Side-chain edits in a minibinder against Nonomuraea MutT

The target was the NUDIX-family 8-oxo-dGTP pyrophosphatase MutT from Nonomuraea: MSEVISRTSARVLLIDPAARILLYRGRLLQVEAPRWAWFTPGGGVDPGETPQQAAARELREELGHAVAPETLGPLVATSEGPWSGGGRRFFSRDYYFLLRVNALDVDTSGMDEEERAATDRFHWWTPAELAGPAPDGEEVVPRELGSLVARLAAGNLPASPIVLPWHLLDDR

The starting design was a 63-residue minibinder: MNLRNMVKKFPKELLEEMMKNYLEEMKEVLESGELSEEEKKKRYEALRYQYLVVSEYYEKVYQ

Co-folded model of the target and the binder:
Amino acid sequence: MSEVISRTSARVLLIDPAARILLYRGRLLQVEAPRWAWFTPGGGVDPGETPQQAAARELREELGHAVAPETLGPLVATSEGPWSGGGRRFFSRDYYFLLRVNALDVDTSGMDEEERAATDRFHWWTPAELAGPAPDGEEVVPRELGSLVARLAAGNLPASPIVLPWHLLDDR
Amino acid sequence: MNLRNMVKKFPKELLEEMMKNYLEEMKEVLESGELSEEEKKKRYEALRYQYLVVSEYYEKVYQ
């Protein structure tokens, strides 16, 4: 009986005054051939870190953007679910923190070779882009991000984190 | 889910197990009597990609 490996990630909804959100294009794990998809900045929580500390660290590494962990928030959404690869089973929990910025120039110089190979490019998505069909059918993760961003841009913070659908379904 | 970022957090033994399993799965896909050629290609390419992500990191770190 194989053991399920638990993982926690901290991610950031970076929203500017024009209600744009910063996403990056990367590879999505699937049973079929690898596909491109769009993800929020962020990554795995290391031992000894809080999710806020991990999110802050990832922003510095991926974007060159330094923030104190206590300035991240609130936690506005979560998503969790199972996935598998290499004969092993995993369960992931993603925490989404809101961060409003006036302007941010992406600086990828802090990425190592693996991060750079995993990241195709960054893009500031407009509300119209989030509401429409993704280019080439590329998925945006997390699912239902567009409605959440619209709500946040209108100043309508949820009273508690919204649970979003897991993007890797069992039946694919 | 971006496997390249995740493998940096995996212990050596897990990476070794995953590499072995990917190779076995690729062999099973090629030898399937039930998959169409199109399905074989799609599944094989996905497994090969994942294998290379894991094996390239493993070689870099533990080589």
């Amino acid at each position: 009986m194989s053991e399920v490996i638990s993982r926690t990630s901290a991610r950031v909804l970076l929203i500017d005054p024009a209600a744009r959100i910063l996403l990056y294009r990367g590879r999505l794990l699937q049973v079929e051939a690898p596909r491109w998809a769009w993800f929020t900045p962020g990554g795995g929580v290391d031992p000894g870190e809080t999710p806020q500390q991990a999110a802050a660290r990832e922003l510095r590494e991926e974007l060159g953007h330094a923030v104190a962990p206590e300035t991240l928030g609130p936690l506005v959404a979560t998503s969790e679910g199972p996935w598998s690869g290499g004969g092993r089973r995993f369960f992931s929990r993603d925490y989404y923190f809101l961060l409003r910025v006036n302007a941010l120039d992406v600086d990828t110089s802090g990425m190592d070779e693996e991060e750079r190979a995993a990241t195709d490019r960054f893009h500031w998505w407009t509300p119209a882009e989030l509401a429409g069909p993704a280019p080439d059918g590329e998925e945006v993760v997390p699912r239902e991000l567009g409605s959440l961003v619209a709500r946040l841009a209108a100043g309508n913070l949820p009273a508690s984190p919204i649970v979003l659908p897991w993007h890797l379904l069992d039946d694919r | 889910m971006n496997l390249r970022n995740m493998v940096k957090k995996f212990p050596k033994e897990l990476l070794e197990e995953m590499m072995k399993n990917y190779l076995e799965e690729m062999k099973e896909v090629l030898e399937s009597g039930e998959l169409s050629e199109e399905e074989k290609k799609k599944r094989y390419e996905a497994l090969r990609y994942q294998y290379l992500v894991v094996s390239e990191y493993y070689e870099k770190v533990y080589q």

The site included the target's nonpolar Leu29, Trp83 and Phe90, a glycine-rich turn at Gly85 to Gly87, and an acidic stretch from Asp112 to Glu115. No binder was made or assayed; all structures and outcomes are predictions. Each design was built on and compared with the best so far, called the baseline. Residues below are the binder's unless assigned to the target.

The first design, N21Q, lengthened Asn21 in helix 2, which lay against target Gly86 and Gly87 and hydrogen-bonded to the former's backbone. Predicted affinity was lower. Gln21 still touched both glycines but lost the bond, perhaps being too long for the space.

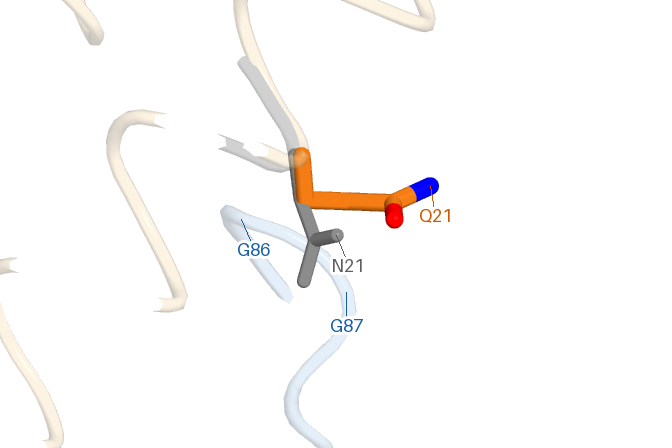
N21Q beside target Gly86 and Gly87, with the old side chain gray, the new one orange and target residues blue. Here and below, any dashes link polar atoms that lie close in one sampled model; only those that persist from model to model count as bonds in the text.

N2Q and E17L came together. Asn2 grazed target Tyr24, Arg27 and Ala118, while Glu17 in helix 2 formed a salt bridge with target Arg88. The calculation strongly disfavored the pair and found no reliable binding mode. Losing the bridge may have contributed, but neither edit was isolated.

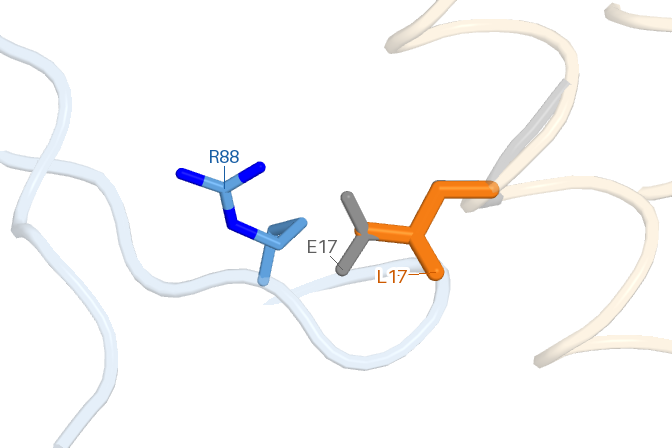
E17L superimposed on the baseline pose, near target Arg88.

M18R and A46R placed arginines where Met18 in helix 2 met target Gly86 and Phe90, and Ala46 in helix 3 met target Ala33. The combination was predicted to be very damaging, and the binder could not be placed confidently. Charge probably suited one or both nonpolar contacts poorly.

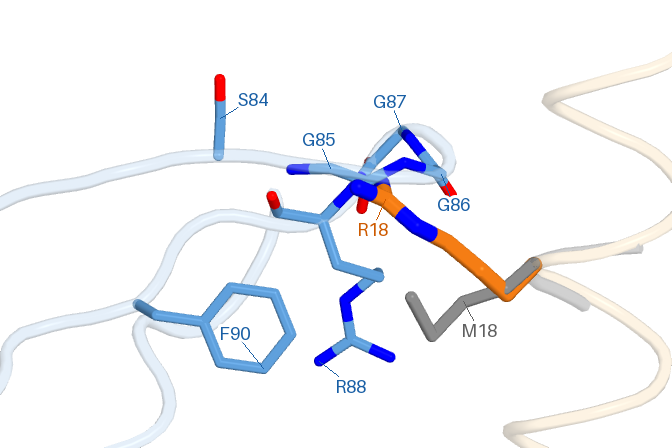
M18R overlaid on the baseline pose, with target Ser84 to Arg88 and Phe90.

N21G removed the side chain that bonded to the backbone of target Gly86. The calculation favored this design, which became the baseline. Gly21 only brushed that glycine, but Asn2 gained a hydrogen bond to target Tyr24, Leu3 reached target Trp83, and Arg4 paired with target Asp112. Less bulk against the turn may have let the binder settle better elsewhere.

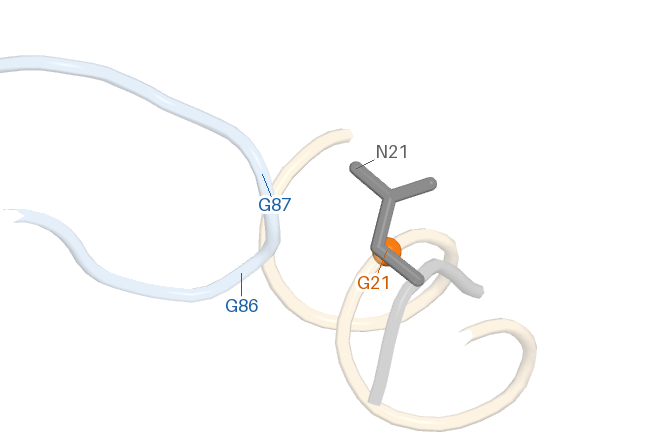
N21G beside target Gly86 and Gly87.

L14F enlarged a helix 2 leucine resting on target Ile5 and Arg88. Predicted affinity was much lower. Phe14 retained both partners, but among other shifts Met1 lost its backbone hydrogen bonds to target Leu29 and His167, suggesting that the ring disturbed the binder's seating.

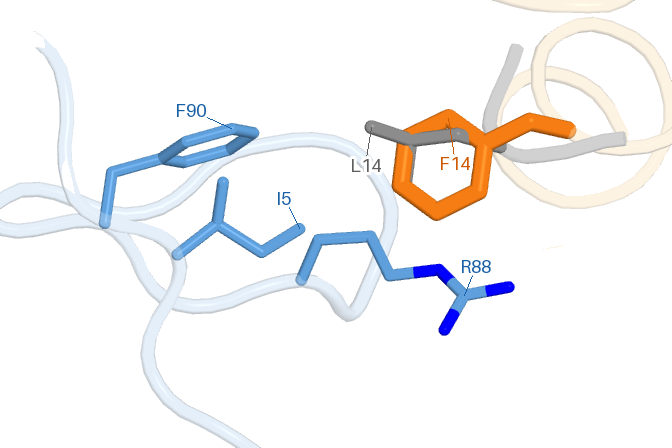
L14F with target Ile5, Arg88 and Phe90.

Y22K replaced a helix 2 tyrosine that covered target Gly85 and Gly86 and bonded to the latter's backbone. The edit was predicted to be severely damaging. No dependable complex emerged, possibly because flexible lysine cannot cover exposed backbone as a flat ring does.

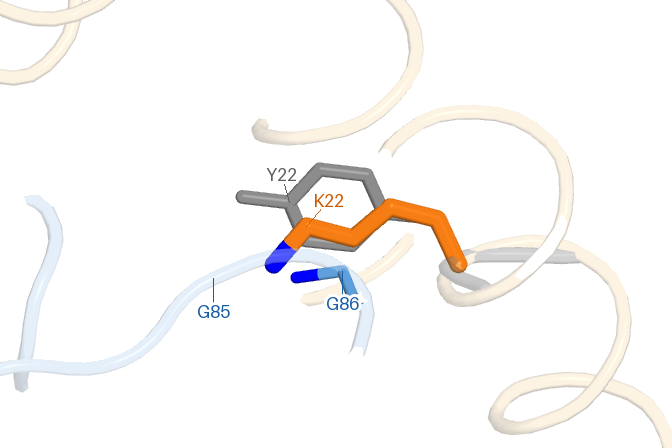
Y22K superimposed on the baseline pose, with target Gly85 and Gly86.

N2D and E25Q altered Asn2, hydrogen-bonded to target Tyr24, and Glu25 in helix 2, which skimmed target Gly86 and Gly87. Predicted affinity was higher, and both edits were carried forward. Asp2 kept the bond and added contact with target Phe39, while Gln25 remained peripheral. The contacts pointed toward Asp2, although either edit could have been responsible.

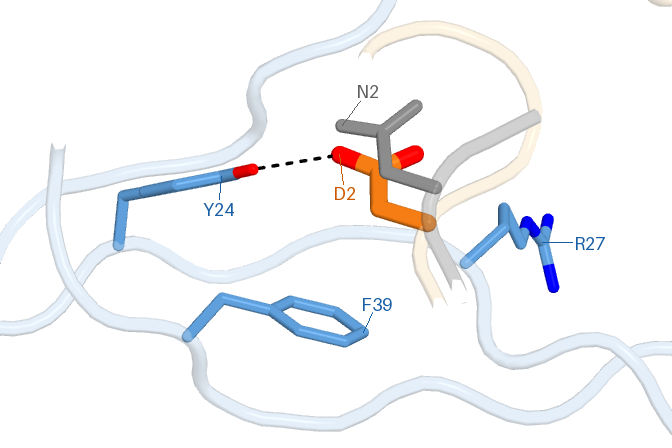
N2D with target Tyr24, Arg27 and Phe39.

K8E reversed the charge of Lys8, in the loop after helix 1, which formed a salt bridge with target Glu115. It was heavily disfavored by the calculation and gave no trustworthy placement. Repulsion from the acidic patch was a likely cause.

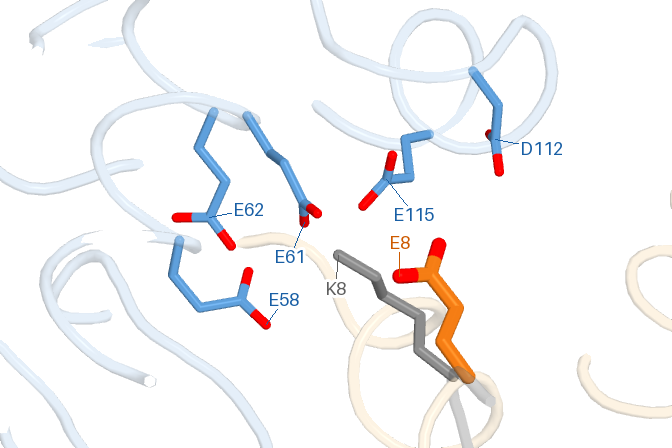
K8E overlaid on the baseline pose, among target Glu58, Glu61, Glu62, Asp112 and Glu115.

K60Q neutralized a helix 3 lysine lying against target Glu114. Predicted affinity fell sharply, and the binding mode became uncertain. Positive charge here may have attracted the acidic stretch even without a direct salt bridge.

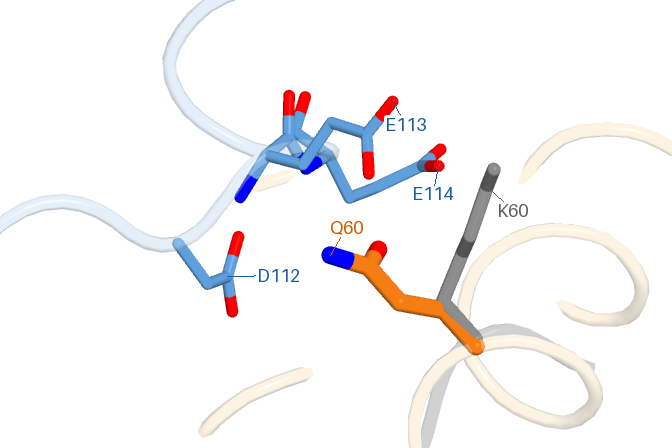
K60Q superimposed on the baseline pose, near target Asp112 to Glu114.

L3E put a carboxylate in helix 1, where leucine leaned on target Trp83. This was predicted to be highly damaging. The binder adopted a different pose, with Glu3 just reaching target Glu61, presumably because a charged group could not replace the hydrophobic contact.

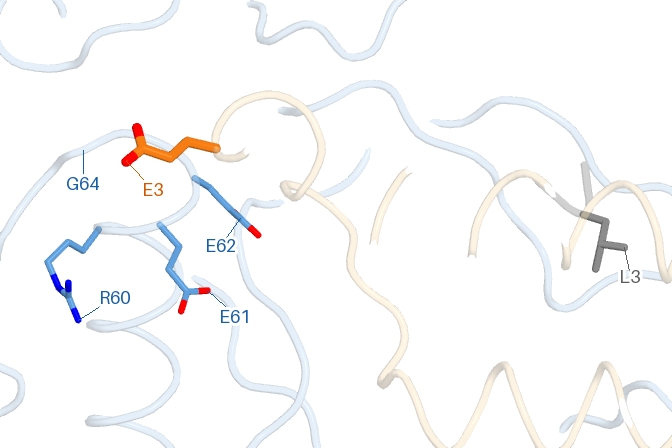
L3E with the old binder overlaid on the new pose, near target Arg60, Glu61 and Glu62.

Q50E introduced an acid in helix 3, where glutamine touched target Leu29. The edit was predicted to be advantageous and entered the baseline. Glu50 lay against target Gln30 and hydrogen-bonded to it, which apparently outweighed lost packing by Glu17, Ala46 and Tyr49.

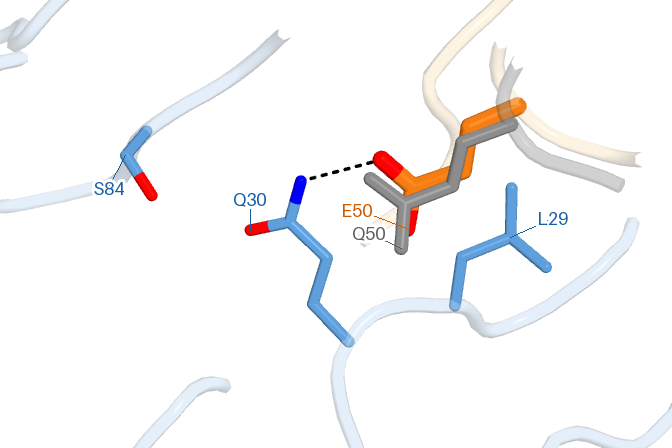
Q50E with target Leu29, Gln30 and Ser84.

N5F was combined with E50Q, reverting the partner of target Gln30. Asn5 in helix 1 had hydrogen-bonded to target Arg7, Arg11 and Gly42. The calculation disfavored this design. Phe5 instead contacted target Tyr24, Glu115 and Ala118, Gln50 returned to target Leu29, and Asp2 lost its bond to target Tyr24. The new packing seemingly did not repay the combined losses.

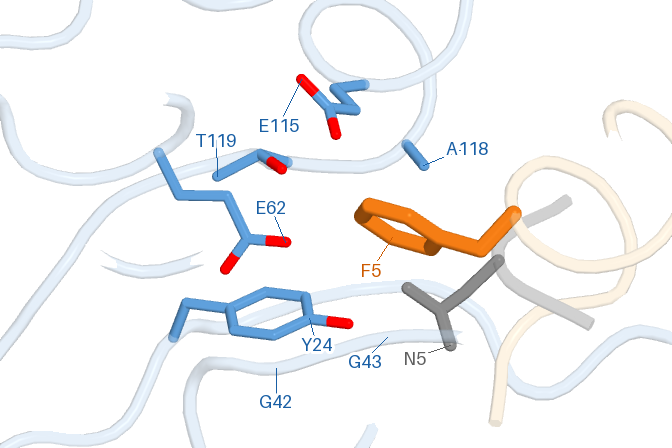
N5F among target Tyr24, Gly42, Glu115 and Ala118.

E50Y exchanged the glutamate bonded to target Gln30 for an aromatic residue. Predicted affinity was lower. Tyr50 met target Leu29 and Pro34 and bonded to the backbone of target Gln30, while Arg4 lost its bridge to target Glu114 and Asn5 its bond to target Arg11. Accommodating the ring may have displaced helix 1.

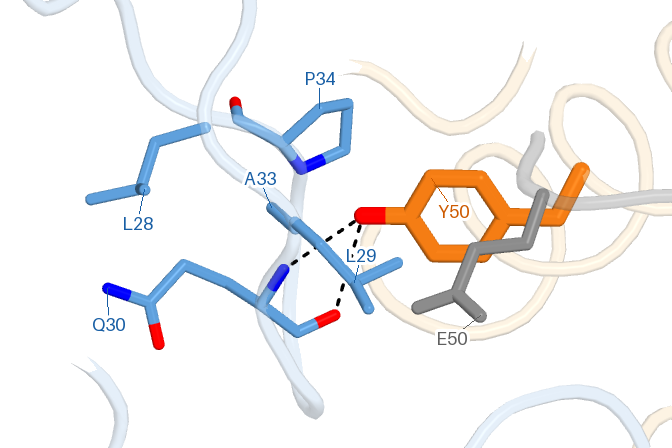
E50Y with target Leu29, Gln30 and Pro34.

G21N restored asparagine where glycine scarcely reached target Gly86. The reversal was predicted to be damaging. The hydrogen bond to that target backbone returned, but salt bridges from Arg4 to target Glu114 and from Lys9 to target Glu61 disappeared. Again, local contact seemed to come at the expense of the wider fit.

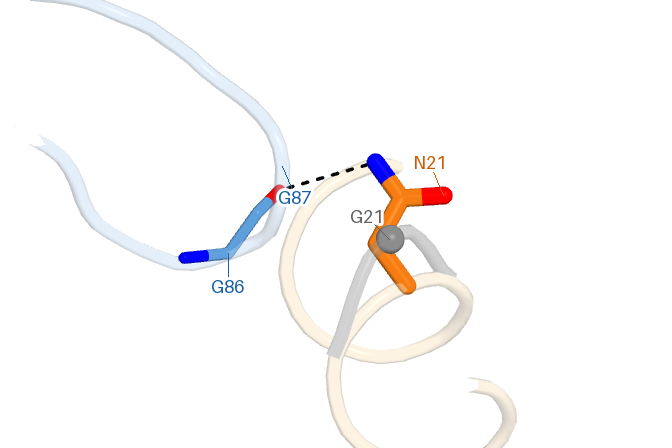
G21N beside target Gly86 and Gly87.

N5L with E50Q replaced the asparagine bonded to target Arg7, Arg11 and Gly42 and the glutamate bonded to target Gln30. The pair was predicted to be tolerated, with little net change, and the baseline stood. Leu5 nestled against target Glu114, Glu115 and Ala118, and Gln50 bonded to the backbone of target Leu29. Leucine may have offset the loss of Glu50, and appeared to fit better than phenylalanine in the same background.

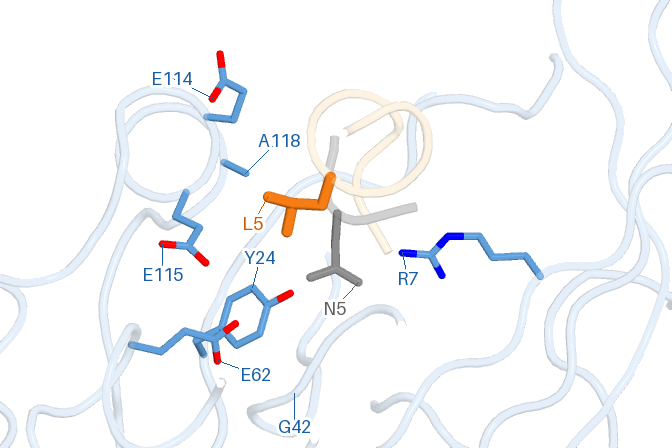
N5L among target Arg7, Gly42, Glu114, Glu115 and Ala118.

K8M substituted an uncharged chain of similar length for the lysine paired with target Glu115. Predicted affinity was far lower, and no convincing pose was found. Together with K8E, this suggested a need for the positive charge itself.

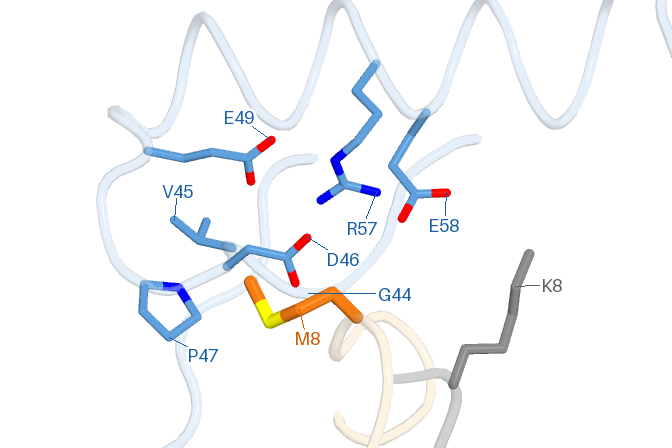
K8M overlaid on the baseline pose, near target Asp46, Arg57 and Glu58.

K9Y and K60R changed loop residue Lys9, bridged to target Glu61 but close to the like-charged target Arg57, and Lys60, which touched target Glu114. The calculation strongly disfavored them. The binder shifted, Tyr9 met target Arg7 and Phe90, Arg60 held no stable contact, and Leu3 left target Trp83. Either edit could have driven the movement.

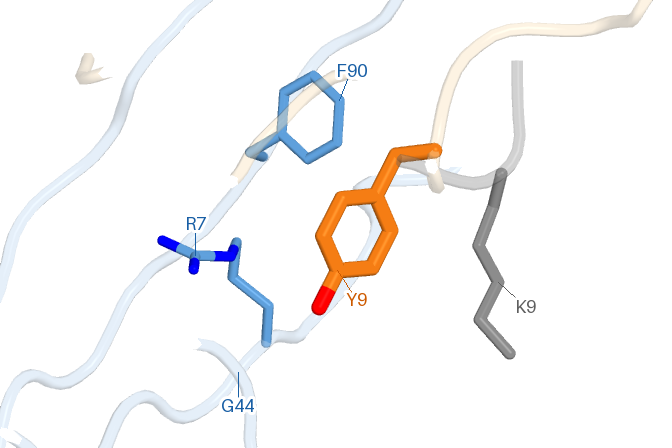
K9Y with the old binder overlaid on the new pose, near target Arg7, Gly44 and Phe90.

K20E reversed a helix 2 charge that had no persistent target partner. Predicted affinity was essentially unchanged, and the edit was not kept. Glu20 also stayed clear of the target, probably explaining the tolerance. Lys60 lost its contact with target Glu114, so that particular packing appeared dispensable.

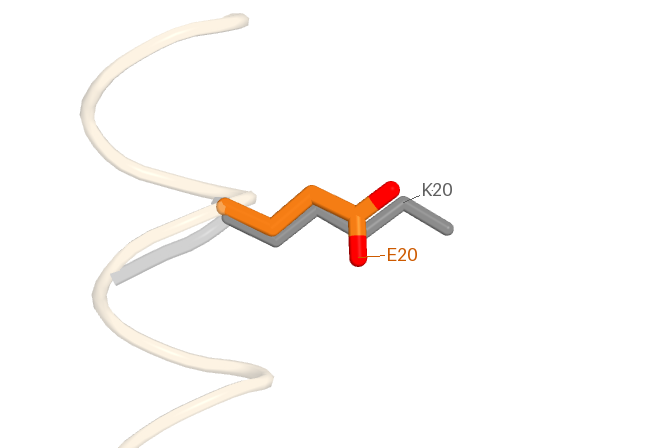
K20E, with no target residue near enough to draw.

The best design overall carried N2D, N21G, E25Q and Q50E, and its predicted affinity was far higher than that of the start: MDLRNMVKKFPKELLEEMMKGYLEQMKEVLESGELSEEEKKKRYEALRYEYLVVSEYYEKVYQ

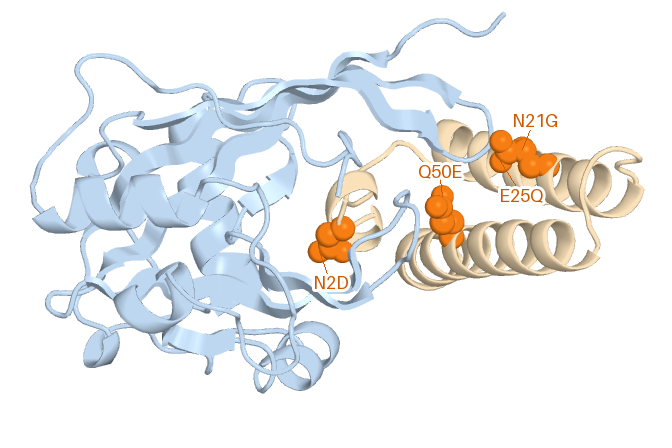
The final complex, with the target pale blue, the binder pale orange and side chains differing from the start as orange spheres.

For this target, the predictions favored an interface carried largely by the binder's N-terminal segment. Nonpolar Met1, Leu3, Met6 and Phe10 gathered around target Trp83, Asp2 bonded to target Tyr24, and basic Arg4, Lys8 and Lys9 paired with target glutamates. Position 5 accepted asparagine or, alongside Gln50, leucine. Along helix 2, the calculation preferred leucine to phenylalanine at 14, glycine to either amide at 21, and tyrosine to lysine at 22. In helix 3, it favored glutamate at 50, facing target Gln30, and lysine at 60.

The predictions argued against removing the positive charge at 8 or 60, putting an acid at 3, or adding bulk at 14 or 21. Support for retaining Lys9, Glu17 and Met18 was less certain, because each was changed only alongside another residue.